The target is the PX domain of autophagy-related protein 20 from Gibberella zeae.

Target sequence: YENPKLSILITDAGKSIESGGRYIVYTIKTGDLEVRRRYSEFASLRDALTRLHPTLIVPPIPEKHTMADYAANPTNAKQDQQIIDLRKRMLAVFLNRCRRMEEIRTDGVWWRFFDPNASWS

Starting nanobody binder, numbered sequentially along its chain: QVQLQESGGGLVQAGGSLRLSCAASGYISSSYLIGWYRQAPGKEREFVAAIFPLDVTKYADSVKGRFTISRDNAKNTVYLQMNSLKPEDTAVYYCAAGPGTRPSRIKYWGQGTQVTVSS

The predicted pose of the binder on its target:
């Protein structure tokens, strides 16, 4: 149940080029899989896992933090980056706690989240 | 179009072994499980075993320790090694692929192969 190939890294977090910076995109790597996901997709994953496994204590994710929260004070660019980095770490903790649960890693919804060729919404 | 072709079924005495093969043709999403289901006469189709991305596996409680699922990516083939077979393992075994283990989540089914375990 401990498998180093299943370790999950969030290797980058930054404004989405495709949306013109409208949201933060996290680059996630596990084994030979690499995907880009935004916060709402983590929230959707957690909601799905909770519905599919009602007796399981699914780990928490950080509260939603919109781009308006970042742009509200442009003189705090370093503070915004610190918030982004903290949330990156918290989301990595969430994923790594989930991967240790057999019920989650044997659910197809989990693996769809890591599929670079599958749409997620 | 995806086709799943089972082979390796047959008649075997209790305590014996069989190895089922499922050869896949066509494209299957990398996020899909590939697995085995079985259906005995008069019963609903039930999950047996599945292999997920990064070789994560799942087994029904009734087969844990006796059955082993494995994959040969070079041959695009999934195997089910069935050891210590019991008469209650008698069923048609289906290879399946899809985004989840519930039968309603399976997108592709094989034609099935009969396994009969005599006492």
């Amino acid at each position: 149940y401990e498998n180093p190939k299943l370790s999950i890294l969030i290797t980058d977090a930054g404004k989405s080029i495709e949306s013109g910076g409208r949201y933060i995109v996290y680059t996630i790597k596990t084994g030979d899989l690499e995907v880009r996901r935004r916060y709402s997709e983590f929230a959707s994953l957690r909601d799905a896992l909770t519905r599919l496994h009602p007796t399981l204590i699914v780990p928490p994710i950080p509260e939603k933090h919109t781009m308006a929260d970042y742009a509200a004070n442009p003189t705090n660019a370093k503070q915004d980056q610190q918030i982004i980095d903290l949330r990156k770490r918290m989301l990595a903790v969430f994923l790594n706690r989930c991967r240790r649960m057999e019920e989650i890693r044997t659910d197809g919804v989990w693996w769809r989240f890591f599929d670079p060729n599958a749409s997620w919404s | 179009q995806v086709q799943l072709q089972e082979s390796g079924g047959g008649l075997v005495q209790a305590g014996g072994s069989l190895r089922l093969s499922c050869a896949a043709s066509g494209y299957i999403s990398s996020s899909y499980l590939i697995g085995w289901y079985r259906q005995a006469p008069g019963k609903e189709r039930e999950f047996v075993a599945a292999i997920f991305p990064l070789d994560v596996t799942k087994y029904a409680d009734s087969v844990k320790g006796r059955f082993t699922i494995s994959r040969d990516n070079a041959k695009n083939t999934v195997y089910l090694q069935m050891n210590s077979l019991k008469p209650e393992d008698t069923a048609v075994y289906y290879c399946a692929a899809g985004p989840g283990t519930r039968p309603s989540r399976i997108k592709y089914w094989g034609q099935g192969t009969q396994v009969t375990v005599s006492s």

All structures and binding outcomes here are computed predictions, not experimental measurements.

## Trial 1: S30H, T57H

What do two histidines, S30H in the binder's CDR1 and T57H in CDR2, do?

Result: Predicted binding is far weaker. Binder S30 hydrogen-bonds to target D115 beforehand, while binder T57 grazes target T106. The variant cannot be placed reliably, leaving the cause open, and the start remains the parent sequence.

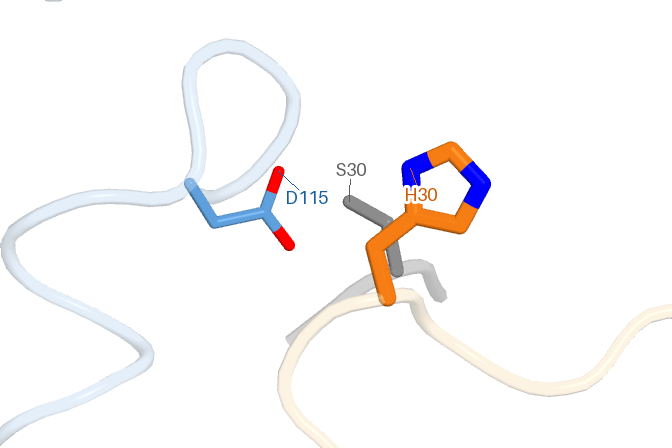
S30H beside target D115, with the old side chain gray, the new one orange and target residues blue. Only one of the repeated predictions is pictured each time, with dashes for its possible hydrogen bonds; the discussion ignores those that don't recur across predictions.

## Trial 2: V56M, R105W

Can the binder take V56M in CDR2 and R105W in CDR3?

Result: The pair is far inferior by the score. Binder V56 rests against target R105 and W111, whereas the binder's own R105 has no stable partner. Without a dependable model of the variant, neither swap can be singled out.

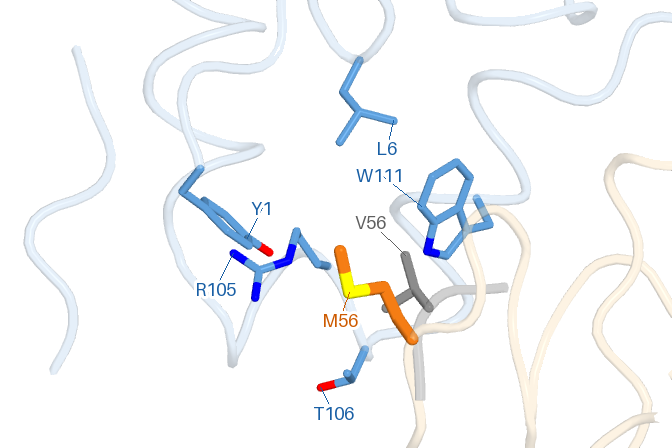
V56M among target L6, R105, T106 and W111.

## Trial 3: S31T, L33A

How do S31T and L33A, both in CDR1, fare?

Result: Predicted binding is stronger, and both swaps enter the parent sequence. Like serine, threonine lies against target W111 and hydrogen-bonds to target D115. Binder position 33 makes no lasting contact either way, but binder P99 now meets target R112. That added packing may help, though neither swap is isolated.

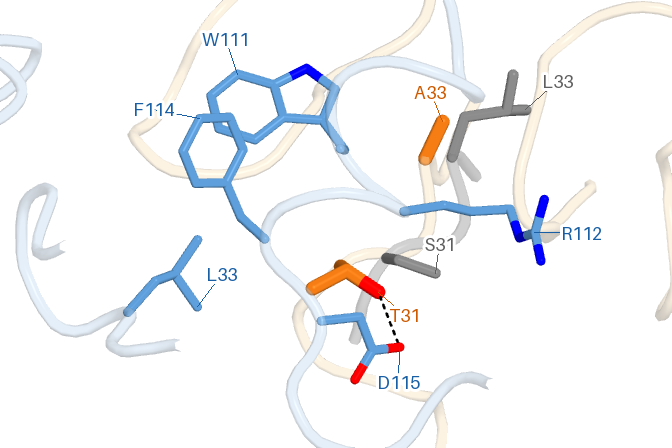
S31T and L33A with target W111, R112 and D115.

## Trial 4: V56S, R102P

What follows from V56S in CDR2 with R102P in CDR3?

Result: The change is computed to be unfavorable. Serine hydrogen-bonds to target R105 but gives up valine's packing against target L6 and W111, perhaps a poor trade on a nonpolar patch. Proline also removes arginine's faint contact with target L52.

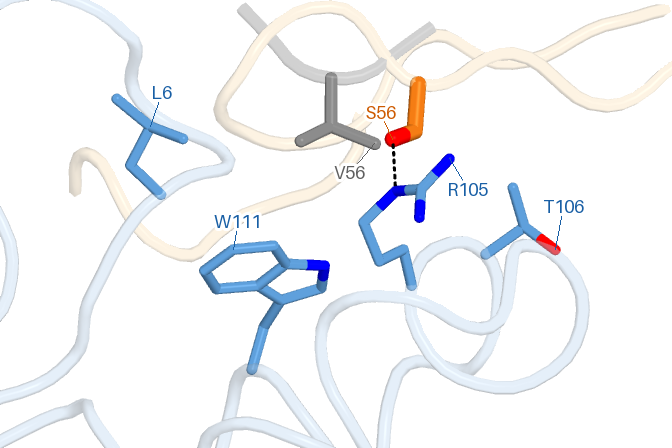
V56S near target L6, R105 and W111.

## Trial 5: T31V, K58N

What if CDR1 takes T31V and CDR2 takes K58N?

Result: Predicted binding becomes much weaker. Valine lacks the hydroxyl that bonds to target D115, and asparagine shortens the side chain lying on target T106. Either loss could matter, but no trustworthy complex emerges to distinguish them.

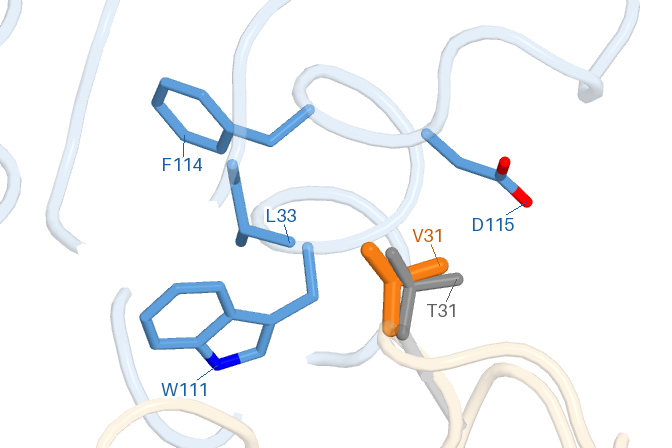
T31V with target W111, F114 and D115.

## Trial 6: S29K, T31R

Does adding positive charge to CDR1 through S29K and T31R matter?

Result: The score is about level, so the parent sequence stays. Arginine forms a salt bridge with target D115 and lies along target W111 and R112. Lysine loses serine's hydrogen bond to that aspartate, and binder P99 leaves target R112, so gains and losses may cancel.

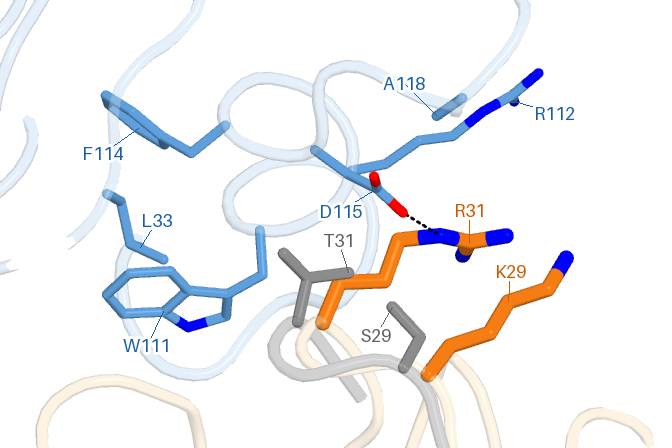
T31R and S29K near target W111, R112 and D115.

## Trial 7: T31S, F52W

How about T31S in CDR1 alongside a larger CDR2 ring, F52W?

Result: Predicted binding is essentially unchanged, and neither swap is kept. Tryptophan covers target T106 and W111 as phenylalanine does. The hydrogen bond to target D115 passes from binder position 31 to binder S30, plausibly compensating.

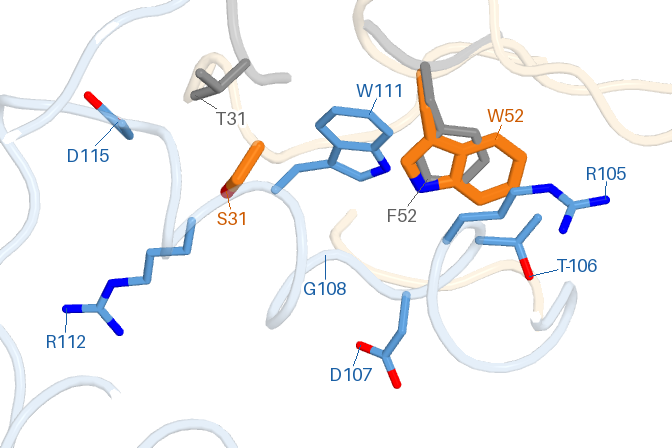
F52W and T31S with target T106, W111, R112 and D115.

## Trial 8: P53W

What does P53W alone do in CDR2?

Result: It is inferior by the score. Proline touches target W111, and tryptophan additionally reaches target L33 and D115. However, binder T31 loses its bond to target D115 and binder P99 leaves target R112, suggesting that the bulk displaces useful contacts.

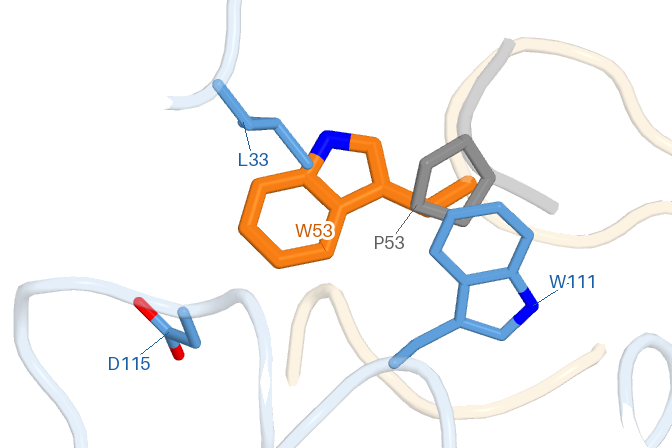
P53W beside target L33, W111 and D115.

## Trial 9: S30G, I34R

Where do the CDR1 swaps S30G and I34R lead?

Result: They are computed to be favorable and join the parent sequence. Serine only brushes target L33, glycine has no stable partner, and binder position 34 has none before or after. Binder V56 even loses target L6, so the contacts do not explain the gain.

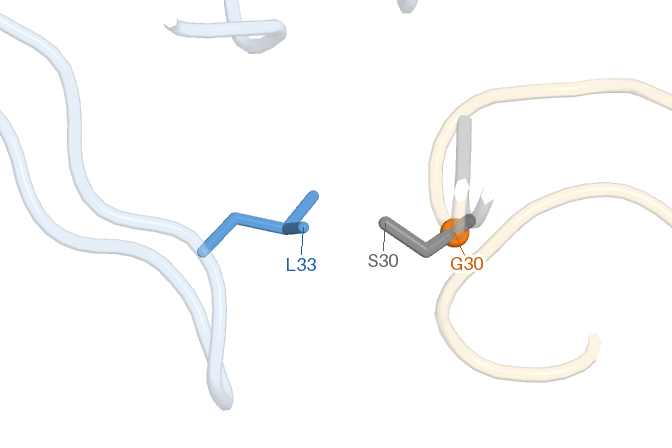
S30G near target L33.

## Trial 10: F52Y, K58G

How does CDR2 respond to F52Y with K58G?

Result: Predicted binding is far weaker. In the parent sequence, both residues lean on target T106, and phenylalanine also meets target W111. The variant's placement is uncertain. Both trials replacing binder K58 fare badly, hinting that its long side chain matters, although each includes another swap.

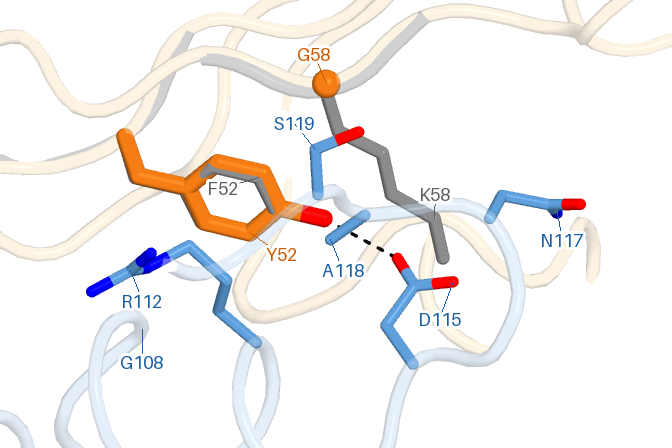
F52Y and K58G, with the old binder overlaid on the new pose, near target G108, R112 and D115.

## Trial 11: P53G, R105T

What comes of two smaller residues, P53G in CDR2 and R105T in CDR3?

Result: By the score, this design is inferior. Threonine removes a positive charge near target R112, but glycine scarcely reaches target W111, where proline sits snugly. Lost packing and a looser loop may outweigh any electrostatic relief.

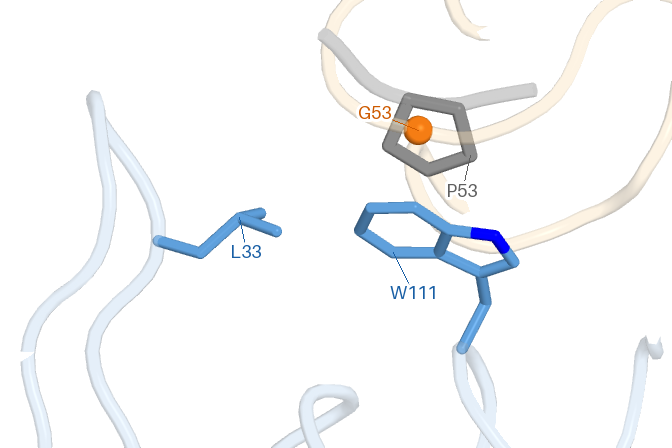
P53G with target L33 and W111.

## Trial 12: R105E

What happens when R105E reverses a charge in the binder's CDR3?

Result: Predicted binding is far stronger, and the swap enters the parent sequence. The positive charge beside target R112 disappears, binder T31 gains hydrogen bonds to that residue, and binder R102 forms a salt bridge with target D107. These changes apparently outweigh placing glutamate near the similarly negative target D107.

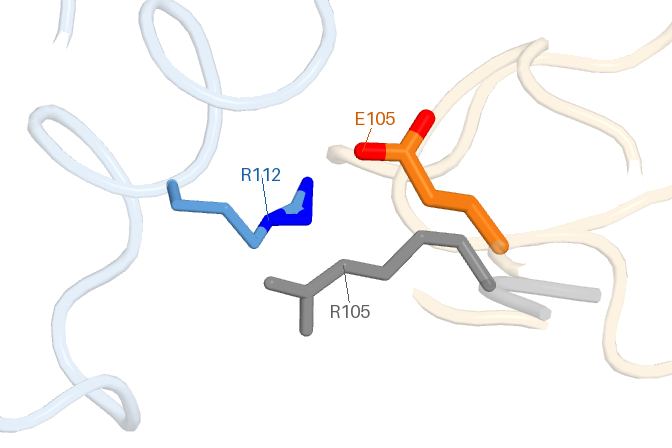
Binder R105E beside target R112.

## Trial 13: F52A, L54T

What is the effect of F52A and L54T in CDR2?

Result: The pair is computed to be highly unfavorable. Phenylalanine covers target T106 and W111, and leucine spans target L6, T30 and W111. Shrinking both probably strips away central hydrophobic packing, though the new complex is too uncertain to inspect.

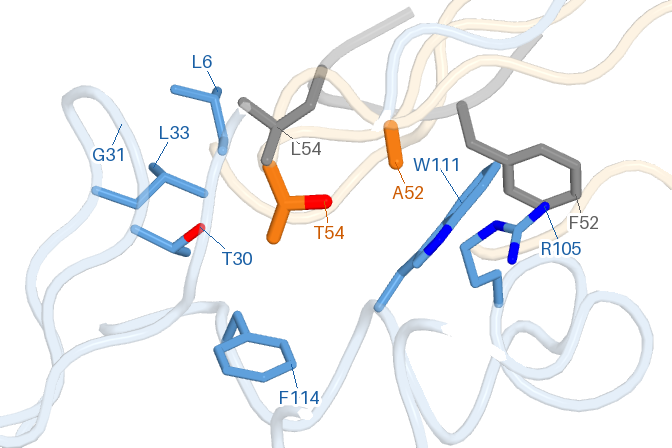
L54T and F52A with target L6, T30 and W111.

## Trial 14: T31I, P53A

How do T31I in CDR1 and P53A in CDR2 compare with the parent sequence?

Result: They score about the same and are not retained. Isoleucine loses threonine's bonds to target R112 and D115, but binder Y32 may compensate by contacting target W111 and R112 and hydrogen-bonding to target D115. Alanine, unlike glycine, keeps the packing against target W111.

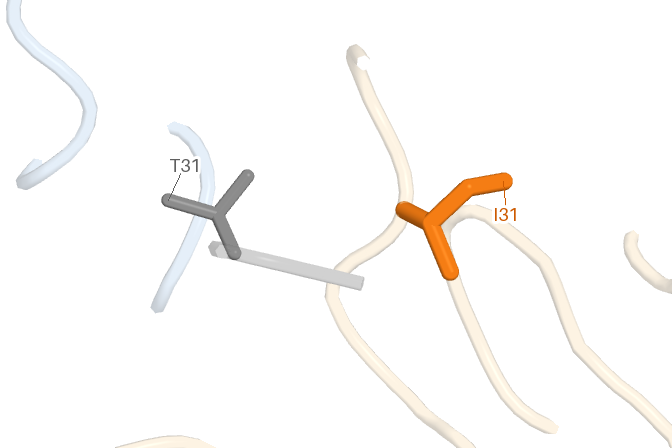
T31I, with the old binder overlaid on the new pose and no target residue close enough to draw.

## Trial 15: A33V, I106V

Do two valines, A33V in CDR1 and I106V in CDR3, make a difference?

Result: Predicted binding hardly moves, and the parent sequence stands. Neither original residue has a lasting contact, and of the replacements only binder V33 skims target G108. Binder S29 gains a hydrogen bond to target D115 without evident net benefit.

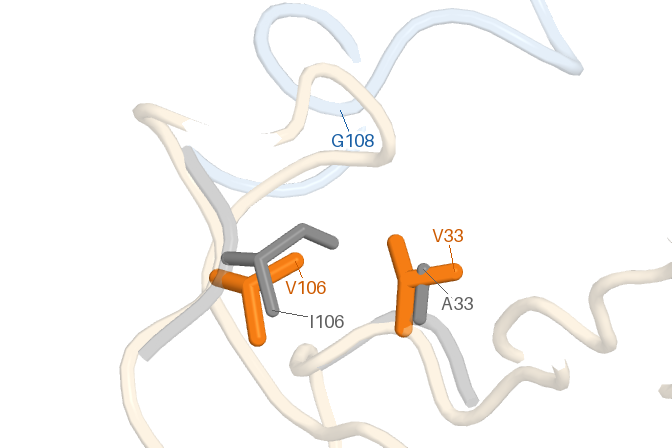
A33V and I106V with target G108.

## Trial 16: R102P, I106V

And if I106V instead accompanies R102P within CDR3?

Result: Predicted binding is weaker. Proline loses arginine's packing against target L52 and its salt bridge with target D107. Target R112 gains a salt bridge with binder E105 but loses its bonds to binder T31. Binder position 106 stays out of contact, making R102P the likelier cause.

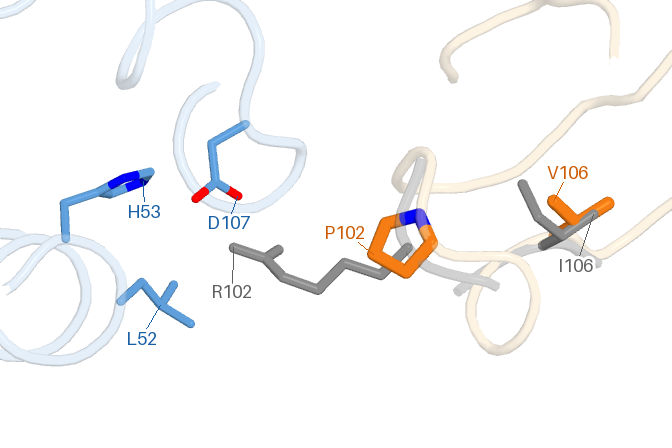
R102P and I106V with target L52, H53 and D107.

## Trial 17: V56Y, T57V

What about the neighboring CDR2 swaps V56Y and T57V?

Result: Together they are computed to be unfavorable. Tyrosine retains target R105 and W111 and adds target L6, while binder position 57 remains marginal. Binder L54 loses target T30, suggesting that the larger ring disturbs nearby packing.

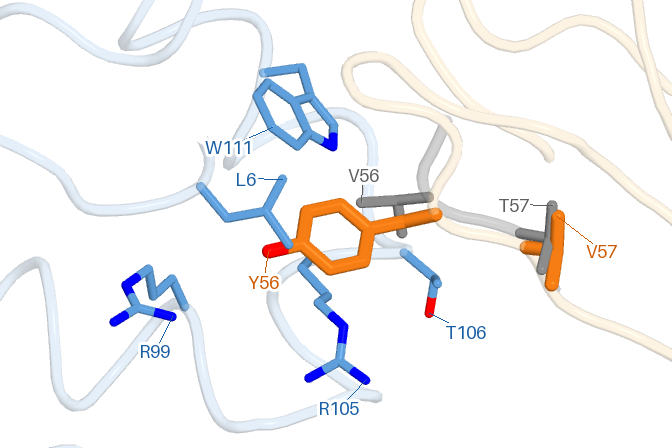
V56Y and T57V near target L6, R105, T106 and W111.

## What the target wants

The best design comes from trial 12 and carries S30G, S31T, L33A, I34R and R105E. Its predicted binding is far stronger than the start's, with a confidently modelled interface.

Final sequence: QVQLQESGGGLVQAGGSLRLSCAASGYISGTYARGWYRQAPGKEREFVAAIFPLDVTKYADSVKGRFTISRDNAKNTVYLQMNSLKPEDTAVYYCAAGPGTRPSEIKYWGQGTQVTVSS

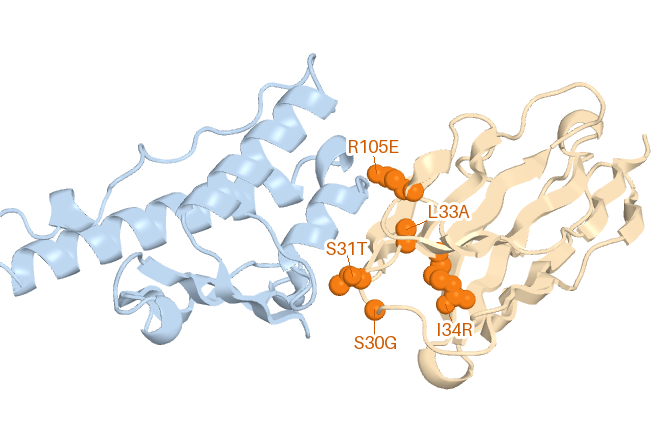
The final complex, with the target pale blue, the binder pale orange and side chains differing from the start as orange spheres.

The predictions favor a hydrophobic CDR2 cluster around target W111: an aromatic ring at binder position 52, proline or perhaps alanine at 53, leucine at 54 and compact valine at 56. Beside it, binder K58 rests on target T106.

Around that cluster, they favor a CDR1 hydrogen-bond donor for target D115, here binder T31, along with binder P99 against target R112 and binder R102 paired with target D107. The clearest single gain is glutamate replacing arginine at binder position 105.

They disfavor tryptophan at binder position 53. Paired swaps also caution, less conclusively, against glycine there, proline at 102, replacing binder V56 or K58, and shrinking binder F52 and L54 together.